# Changing a nanobody's interface with a Pseudomonas cupin

The nanobody covers a patch of strands and adjoining loops on a cupin domain-containing protein from Pseudomonas. This surface mixes nonpolar side chains, acidic groups and backbone available for hydrogen bonding.

Target sequence: MSSLDISTFANKLPAAWESRVISRVGSAAIKILRMDGQALPEEVHGYTEVLLVLDGVLHLESEGRALAIGAGELFEARPGVPHRVLPGSQGTLLIIDQD

Starting nanobody: QVQLVESGGGLVQAGGSLRLSCAASGFTVSYYRMGWYRQAPGKEREFVAAISPFSGNTYYADSVKGRFTISRDNAKNTVYLQMNSLKPEDTAVYYCAVNLSPMGSIDGPMSYWGQGTQVTVSS

Predicted starting complex, target first:
Amino acid sequence: MSSLDISTFANKLPAAWESRVISRVGSAAIKILRMDGQALPEEVHGYTEVLLVLDGVLHLESEGRALAIGAGELFEARPGVPHRVLPGSQGTLLIIDQD
Amino acid sequence: QVQLVESGGGLVQAGGSLRLSCAASGFTVSYYRMGWYRQAPGKEREFVAAISPFSGNTYYADSVKGRFTISRDNAKNTVYLQMNSLKPEDTAVYYCAVNLSPMGSIDGPMSYWGQGTQVTVSS
């Protein structure tokens, strides 16, 4: 596949918060998911994770601060930095990390 | 401490039914993808069924579709596999598994596995 309509792909995903890999570059996976307002449990990784908002808004808590990441913006979760998706996040999220 | 404890396995005649249970601790079952896998002697572990976080969408291997049903009881923090119309080829050790990455890929690896419960289906 040489081009992909990400909006169409994301709308066809069977459930929110379940991502699908759309491409790989070296060891990095590029994944797409839909957000539906549900809060998620805190997570922390031993690797870098990039959360890029394609549309909508991602509400995060990290290091005691609430952040709102809008379309065209990203959050970088560095190794060892806890983060949690807050209620009200919606739209399409592109994730880059080691799957 | 994450723990998955399977129960409900046993010996059953072909055509019979069993219900497997997977009691989870250390995490909330509705927040993560949960699944059942099985391994027959001399074979690779294979996917049986999965239930998605939150929405509870269910997925099945073709070999069990229509006969097996995965479900969960959030109050008991437990996932079930109802197995009906059992066949000798369903004989295997059945494992409960969880992917503890809330935004992880649907095809991604499972993070933790239970110890397994034996299911034996006799002719």

All structures and binding effects here are computed rather than measured, and may be mistaken. Numbering runs sequentially along each chain, and residues belong to the binder unless assigned to the target.

Initially, CDR1 meets target P41, CDR2 lies against target P14, E18, Q38 and L40, and CDR3 hydrogen-bonds to target S19. This design is the first lead.

## Step 1: P53R

With P53R, the binder is expected to bind less tightly. The CDR2 proline rests against target E18, and the variant has no reliable pose. Arginine could in principle pair with glutamate, but proline's compact ring may matter more for shaping the loop.

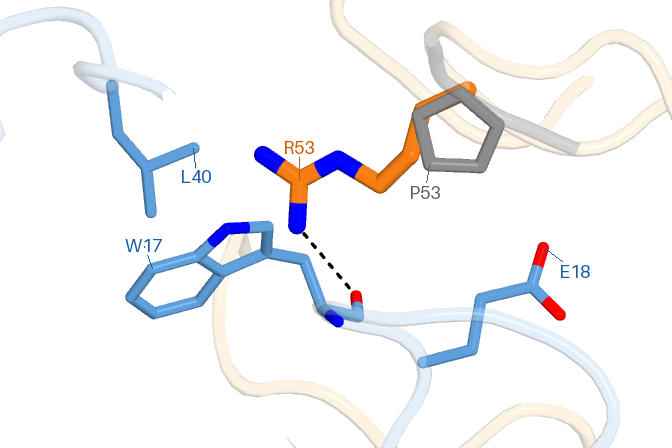
P53R beside target W17, E18 and L40, with the old side chain gray, the new one orange and target residues blue. These views use one predicted model apiece and draw its polar contacts as dashes; only those that persist from model to model count as bonds in the text.

## Step 2: N99F and G108S

N99F with G108S: a much worse binder in the prediction. Neither original CDR3 residue touches the target consistently, and the variant cannot be placed confidently, so contacts do not explain the loss.

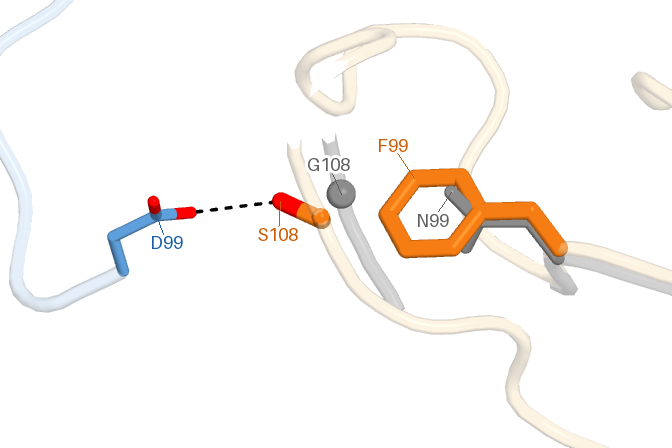
N99F and G108S with target D99.

## Step 3: N57S

The N57S variant is predicted to bind on par with the current lead. In CDR2, N57 hydrogen-bonds to the backbone of target P14, while the shorter serine only grazes target P14 and A15. That bond seems dispensable. The starting design remains the lead.

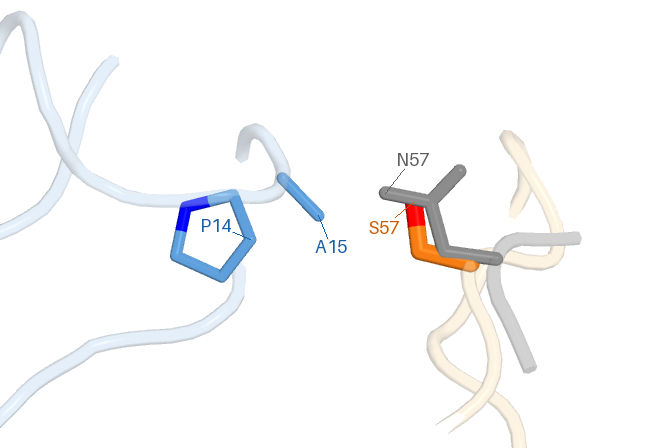
N57S beside target P14 and A15.

## Step 4: F54T

With F54T, binding is expected to be far weaker. F54 in CDR2 lies against target Q38 and L40. The variant's pose is uncertain, but small, polar, beta-branched threonine probably covers that surface poorly.

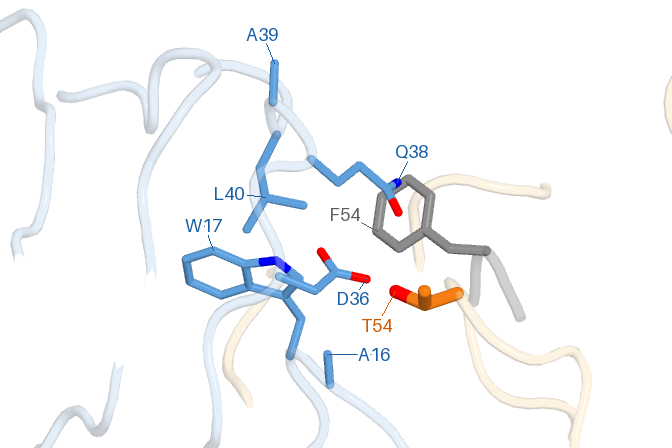
F54T near target W17, Q38, A39 and L40.

## Step 5: N57K and P102A

N57K with P102A: a better predicted binder. K57 rests against target P14, replacing asparagine's hydrogen bond. In CDR3, P102 touches target L40, P41 and E43, whereas alanine keeps only the last contact and adds a backbone hydrogen bond to it. I106 loses contact with target R20.

Unlike proline, alanine has a backbone NH to offer a carboxylate. This may explain the gain, although neither change is tested alone. Both enter the current lead.

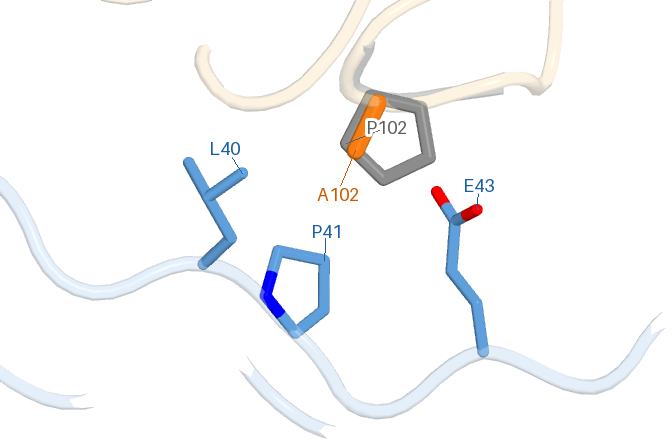
P102A beside target L40, P41 and E43.

## Step 6: Y31G, K57S and S111T

The Y31G, K57S, S111T variant is predicted to bind much more weakly than the current lead. Y31 in CDR1 contacts target P41, K57 contacts target P14, and S111 in CDR3 has no steady partner. No dependable pose emerges. Reduced packing against both prolines is a plausible cause.

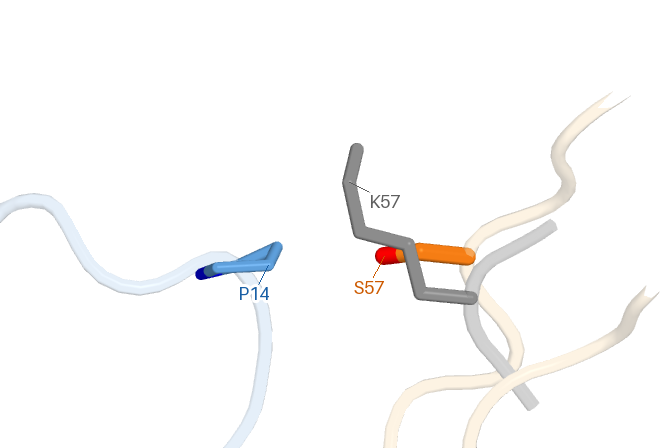
K57S beside target P14.

## Step 7: Y31L, Y32F and F54Y

With Y31L, Y32F and F54Y, the binder is expected to bind far less tightly. Both CDR1 tyrosines lean on target P41, a favorable pairing of rings, while F54 meets target W17, Q38 and L40. The variant's placement is unresolved, and any of the changes could contribute.

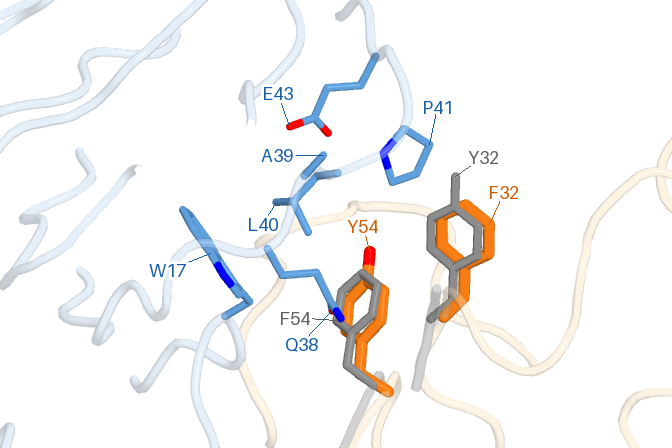
Y32F and F54Y near target W17, Q38, L40 and P41.

## Step 8: Y32N and F54Y

Y32N with F54Y: a much worse binder, as modelled. Asparagine removes an aromatic face from target P41, and tyrosine adds a hydroxyl to the ring against target W17, Q38 and L40. Either could disturb packing, but there is no trustworthy pose to inspect.

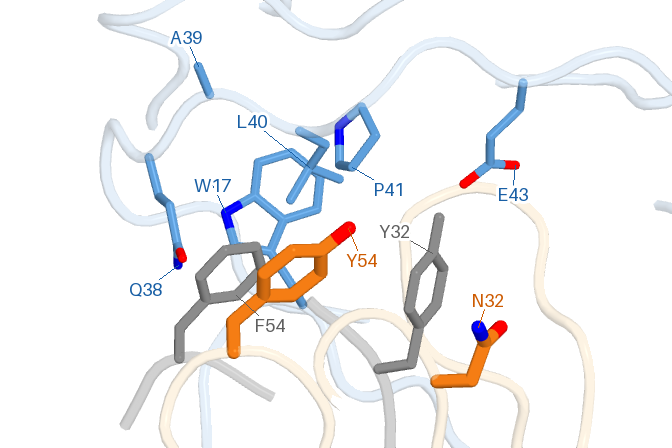
Y32N and F54Y near target W17, Q38, L40 and P41.

## Step 9: F54Y and A102P

The F54Y, A102P variant is predicted to show far weaker binding than the current lead. Its pose is uncertain, but proline cannot donate alanine's backbone hydrogen bond to target E43. F54Y again accompanies a large loss, suggesting, without proving, that its hydroxyl fits poorly near target L40.

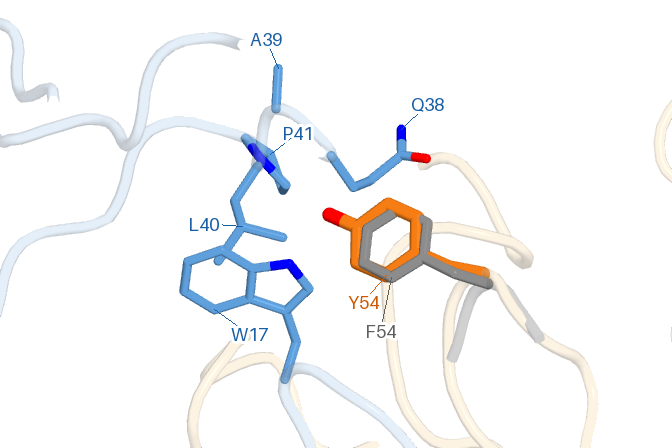
F54Y beside target W17, Q38 and L40.

## Step 10: Y59M, N99F and M103T

With Y59M, N99F and M103T, the binder is expected to bind more tightly. M103 in CDR3 sits among nonpolar target residues W17, L33, L40, L51, V85 and I95. Threonine keeps the contact with target I95 and the backbone bond to target S19, adding a hydrogen bond to target E49 and a backbone bond to target K31. These polar links may compensate for the lost packing.

In CDR2, Y59 touches target P14 and hydrogen-bonds to target E18, while methionine lies on the small nonpolar target residues A15 and A16. F99 has no consistent contact.

The pose also shifts: binder R33 gains target W17 and E18, S52 loses a hydrogen bond to target E18, and F54 leaves target W17 and Q38. No single change can take the credit, and all three carry forward.

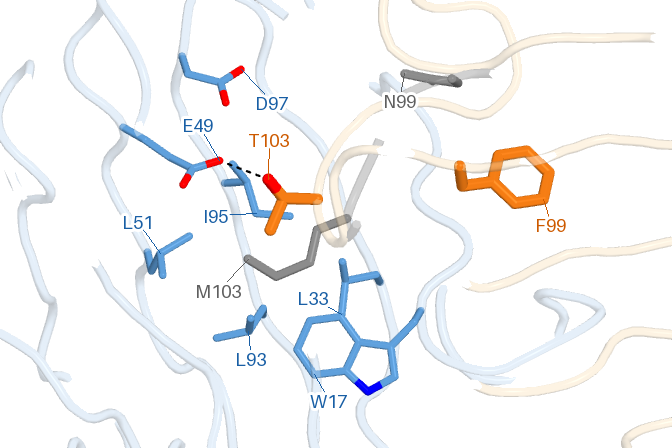
M103T and N99F with target W17, L33, E49 and I95.

## Step 11: P109K

P109K: a far worse predicted binder. This CDR3 proline sits against target D99. Lysine offers a complementary charge, yet yields no convincing pose. The position may lack room for a long side chain.

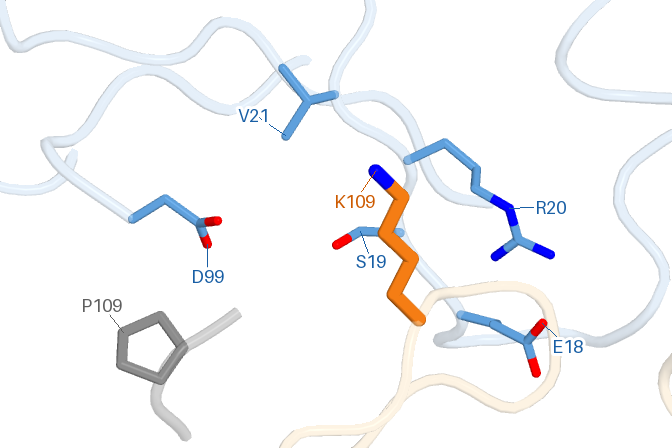
P109K laid onto the earlier design's pose, near target E18, R20 and D99.

## Step 12: P109Y

The P109Y variant is expected to bind much more weakly than the current lead. A large aromatic replaces the compact ring against target D99, and placement is again uncertain. Two chemically different losses point toward bulk as the problem.

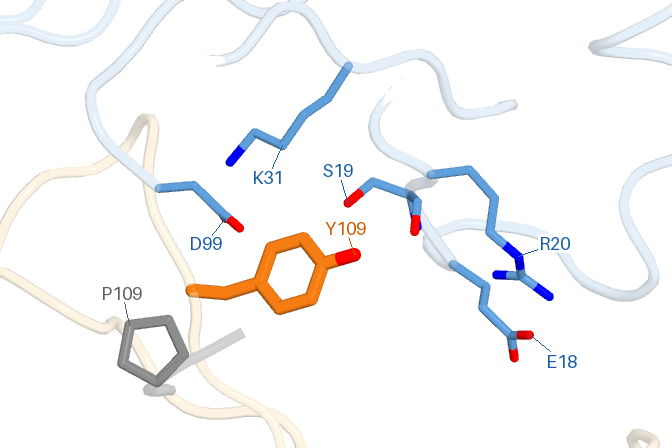
P109Y laid onto the earlier design's pose, near target R20, K31 and D99.

## Step 13: F54I, A102V and S105Y

With F54I, A102V and S105Y, the binder is expected to bind much less tightly. F54 now covers target A39, L40 and P41. A102 fits against target W17 and L40 while bonding to target E43, and S105 in CDR3 hydrogen-bonds to target S19 and D99. Branching or added bulk could disrupt any of these sites, and no reliable pose distinguishes them.

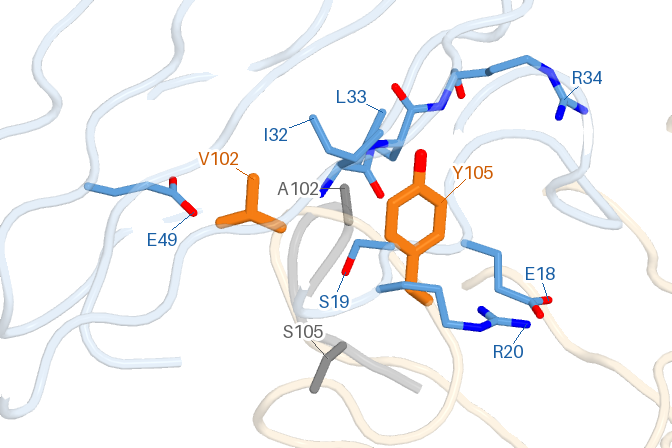
A102V and S105Y laid onto the earlier design's pose, near target S19, R20, L33 and E49.

## Step 14: Y32M, F54Y and S101L

Y32M, F54Y and S101L: a much worse binder by computation. Both original aromatics touch target P41, and S101 in CDR3 hydrogen-bonds to target E43, which leucine's side chain cannot do. That loss may contribute, though the variant's contacts are unresolved.

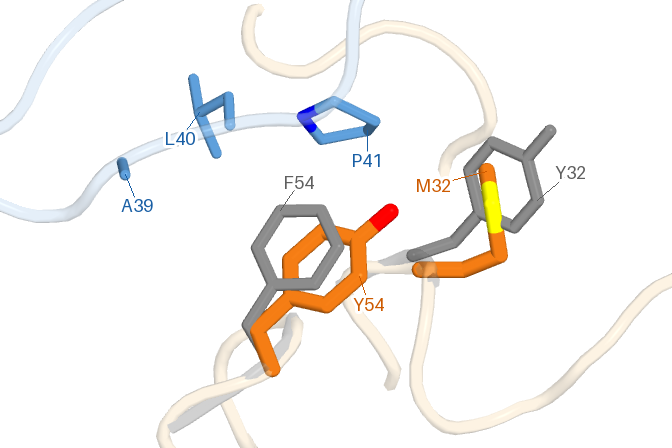
Y32M and F54Y laid onto the earlier design's pose, beside target A39, L40 and P41.

## Step 15: S52Y

The S52Y variant is predicted to bind more strongly than the current lead. Serine at this CDR2 position touches only target Q38. Tyrosine keeps that contact, reaches target A16 and W17, and hydrogen-bonds to the backbone of target A16. K57 also gains contact with target Q38. The ring probably fills spare space while its hydroxyl finds a partner. S52Y joins the lead.

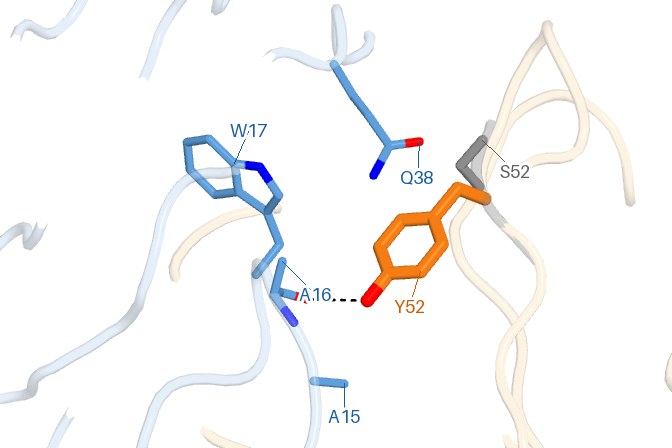
S52Y beside target A15, A16, W17 and Q38.

## Step 16: Y32Q

With Y32Q, the binder is expected to bind far less tightly. Flexible, polar glutamine replaces the ring against target P41, leaving no dependable pose. This isolated change suggests that aromatic packing on the proline matters, consistent with steps 8 and 14.

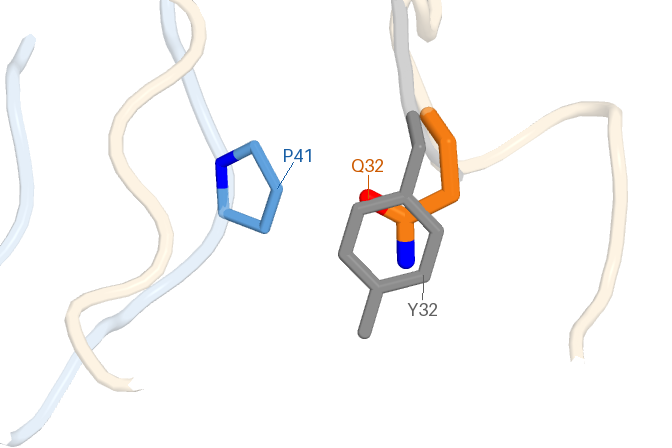
Y32Q laid onto the earlier design's pose, beside target P41.

## Step 17: F54L and P109G

F54L with P109G: a better binder in the prediction. Leucine preserves phenylalanine's contacts with target A39, L40 and P41, so a ring seems unnecessary there. Glycine exchanges proline's packing against target D99 for a hydrogen bond between their backbones, plausibly helped by its small size and free NH.

Meanwhile Y52 loses target W17, K57 loses target Q38, and A102 loses target L40. Both changes are kept, though their contributions cannot be separated.

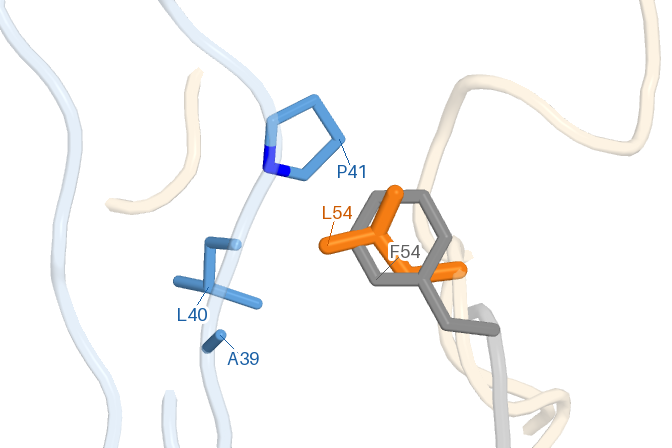
F54L beside target A39, L40 and P41.

## The resulting design

The best design overall comes from step 17 and is predicted to bind far better than the start. It carries S52Y, F54L, N57K, Y59M, N99F, P102A, M103T and P109G.

Final sequence: QVQLVESGGGLVQAGGSLRLSCAASGFTVSYYRMGWYRQAPGKEREFVAAIYPLSGKTMYADSVKGRFTISRDNAKNTVYLQMNSLKPEDTAVYYCAVFLSATGSIDGGMSYWGQGTQVTVSS

Its confidently modelled interface includes salt bridges from R33 to target E18 and from K57 to target D36. In the framework, Y37 hydrogen-bonds to target E18 and F47 rests on target P14 and A15.

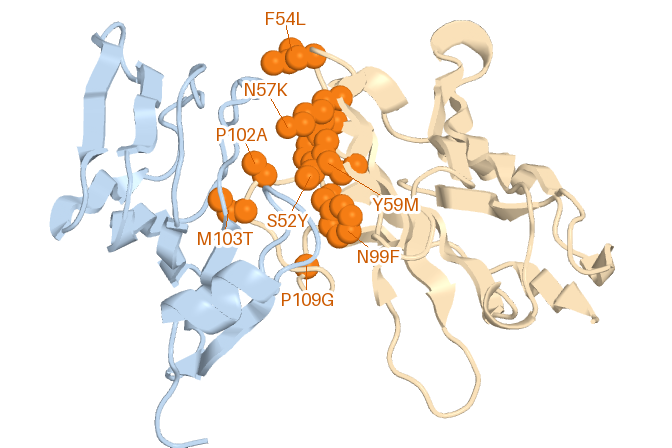
The final complex, with the target pale blue, the binder pale orange and side chains that differ from the start as orange spheres.

## What this target wants

The predictions favor a CDR3 of small residues rich in hydrogen bonds. S101 and A102 engage target E43, T103 reaches target K31 and E49, the backbone of positions 103 to 105 holds target S19, and S105 and G109 meet target D99.

Around this core, they favor tyrosine at 32 and a nonpolar leucine or phenylalanine at 54 for the target's A39 to P41 loop. Tyrosine at 52 and methionine at 59 cover the area around target A16, while positive side chains at 33 and 57 complement the target's acids.

They disfavor bulk at 109, arginine at 53, glutamine at 32 and threonine at 54. Tyrosine or isoleucine at 54, proline at 102, and larger side chains at 101, 102 or 105 also look unfavorable, although that evidence comes only from combined changes.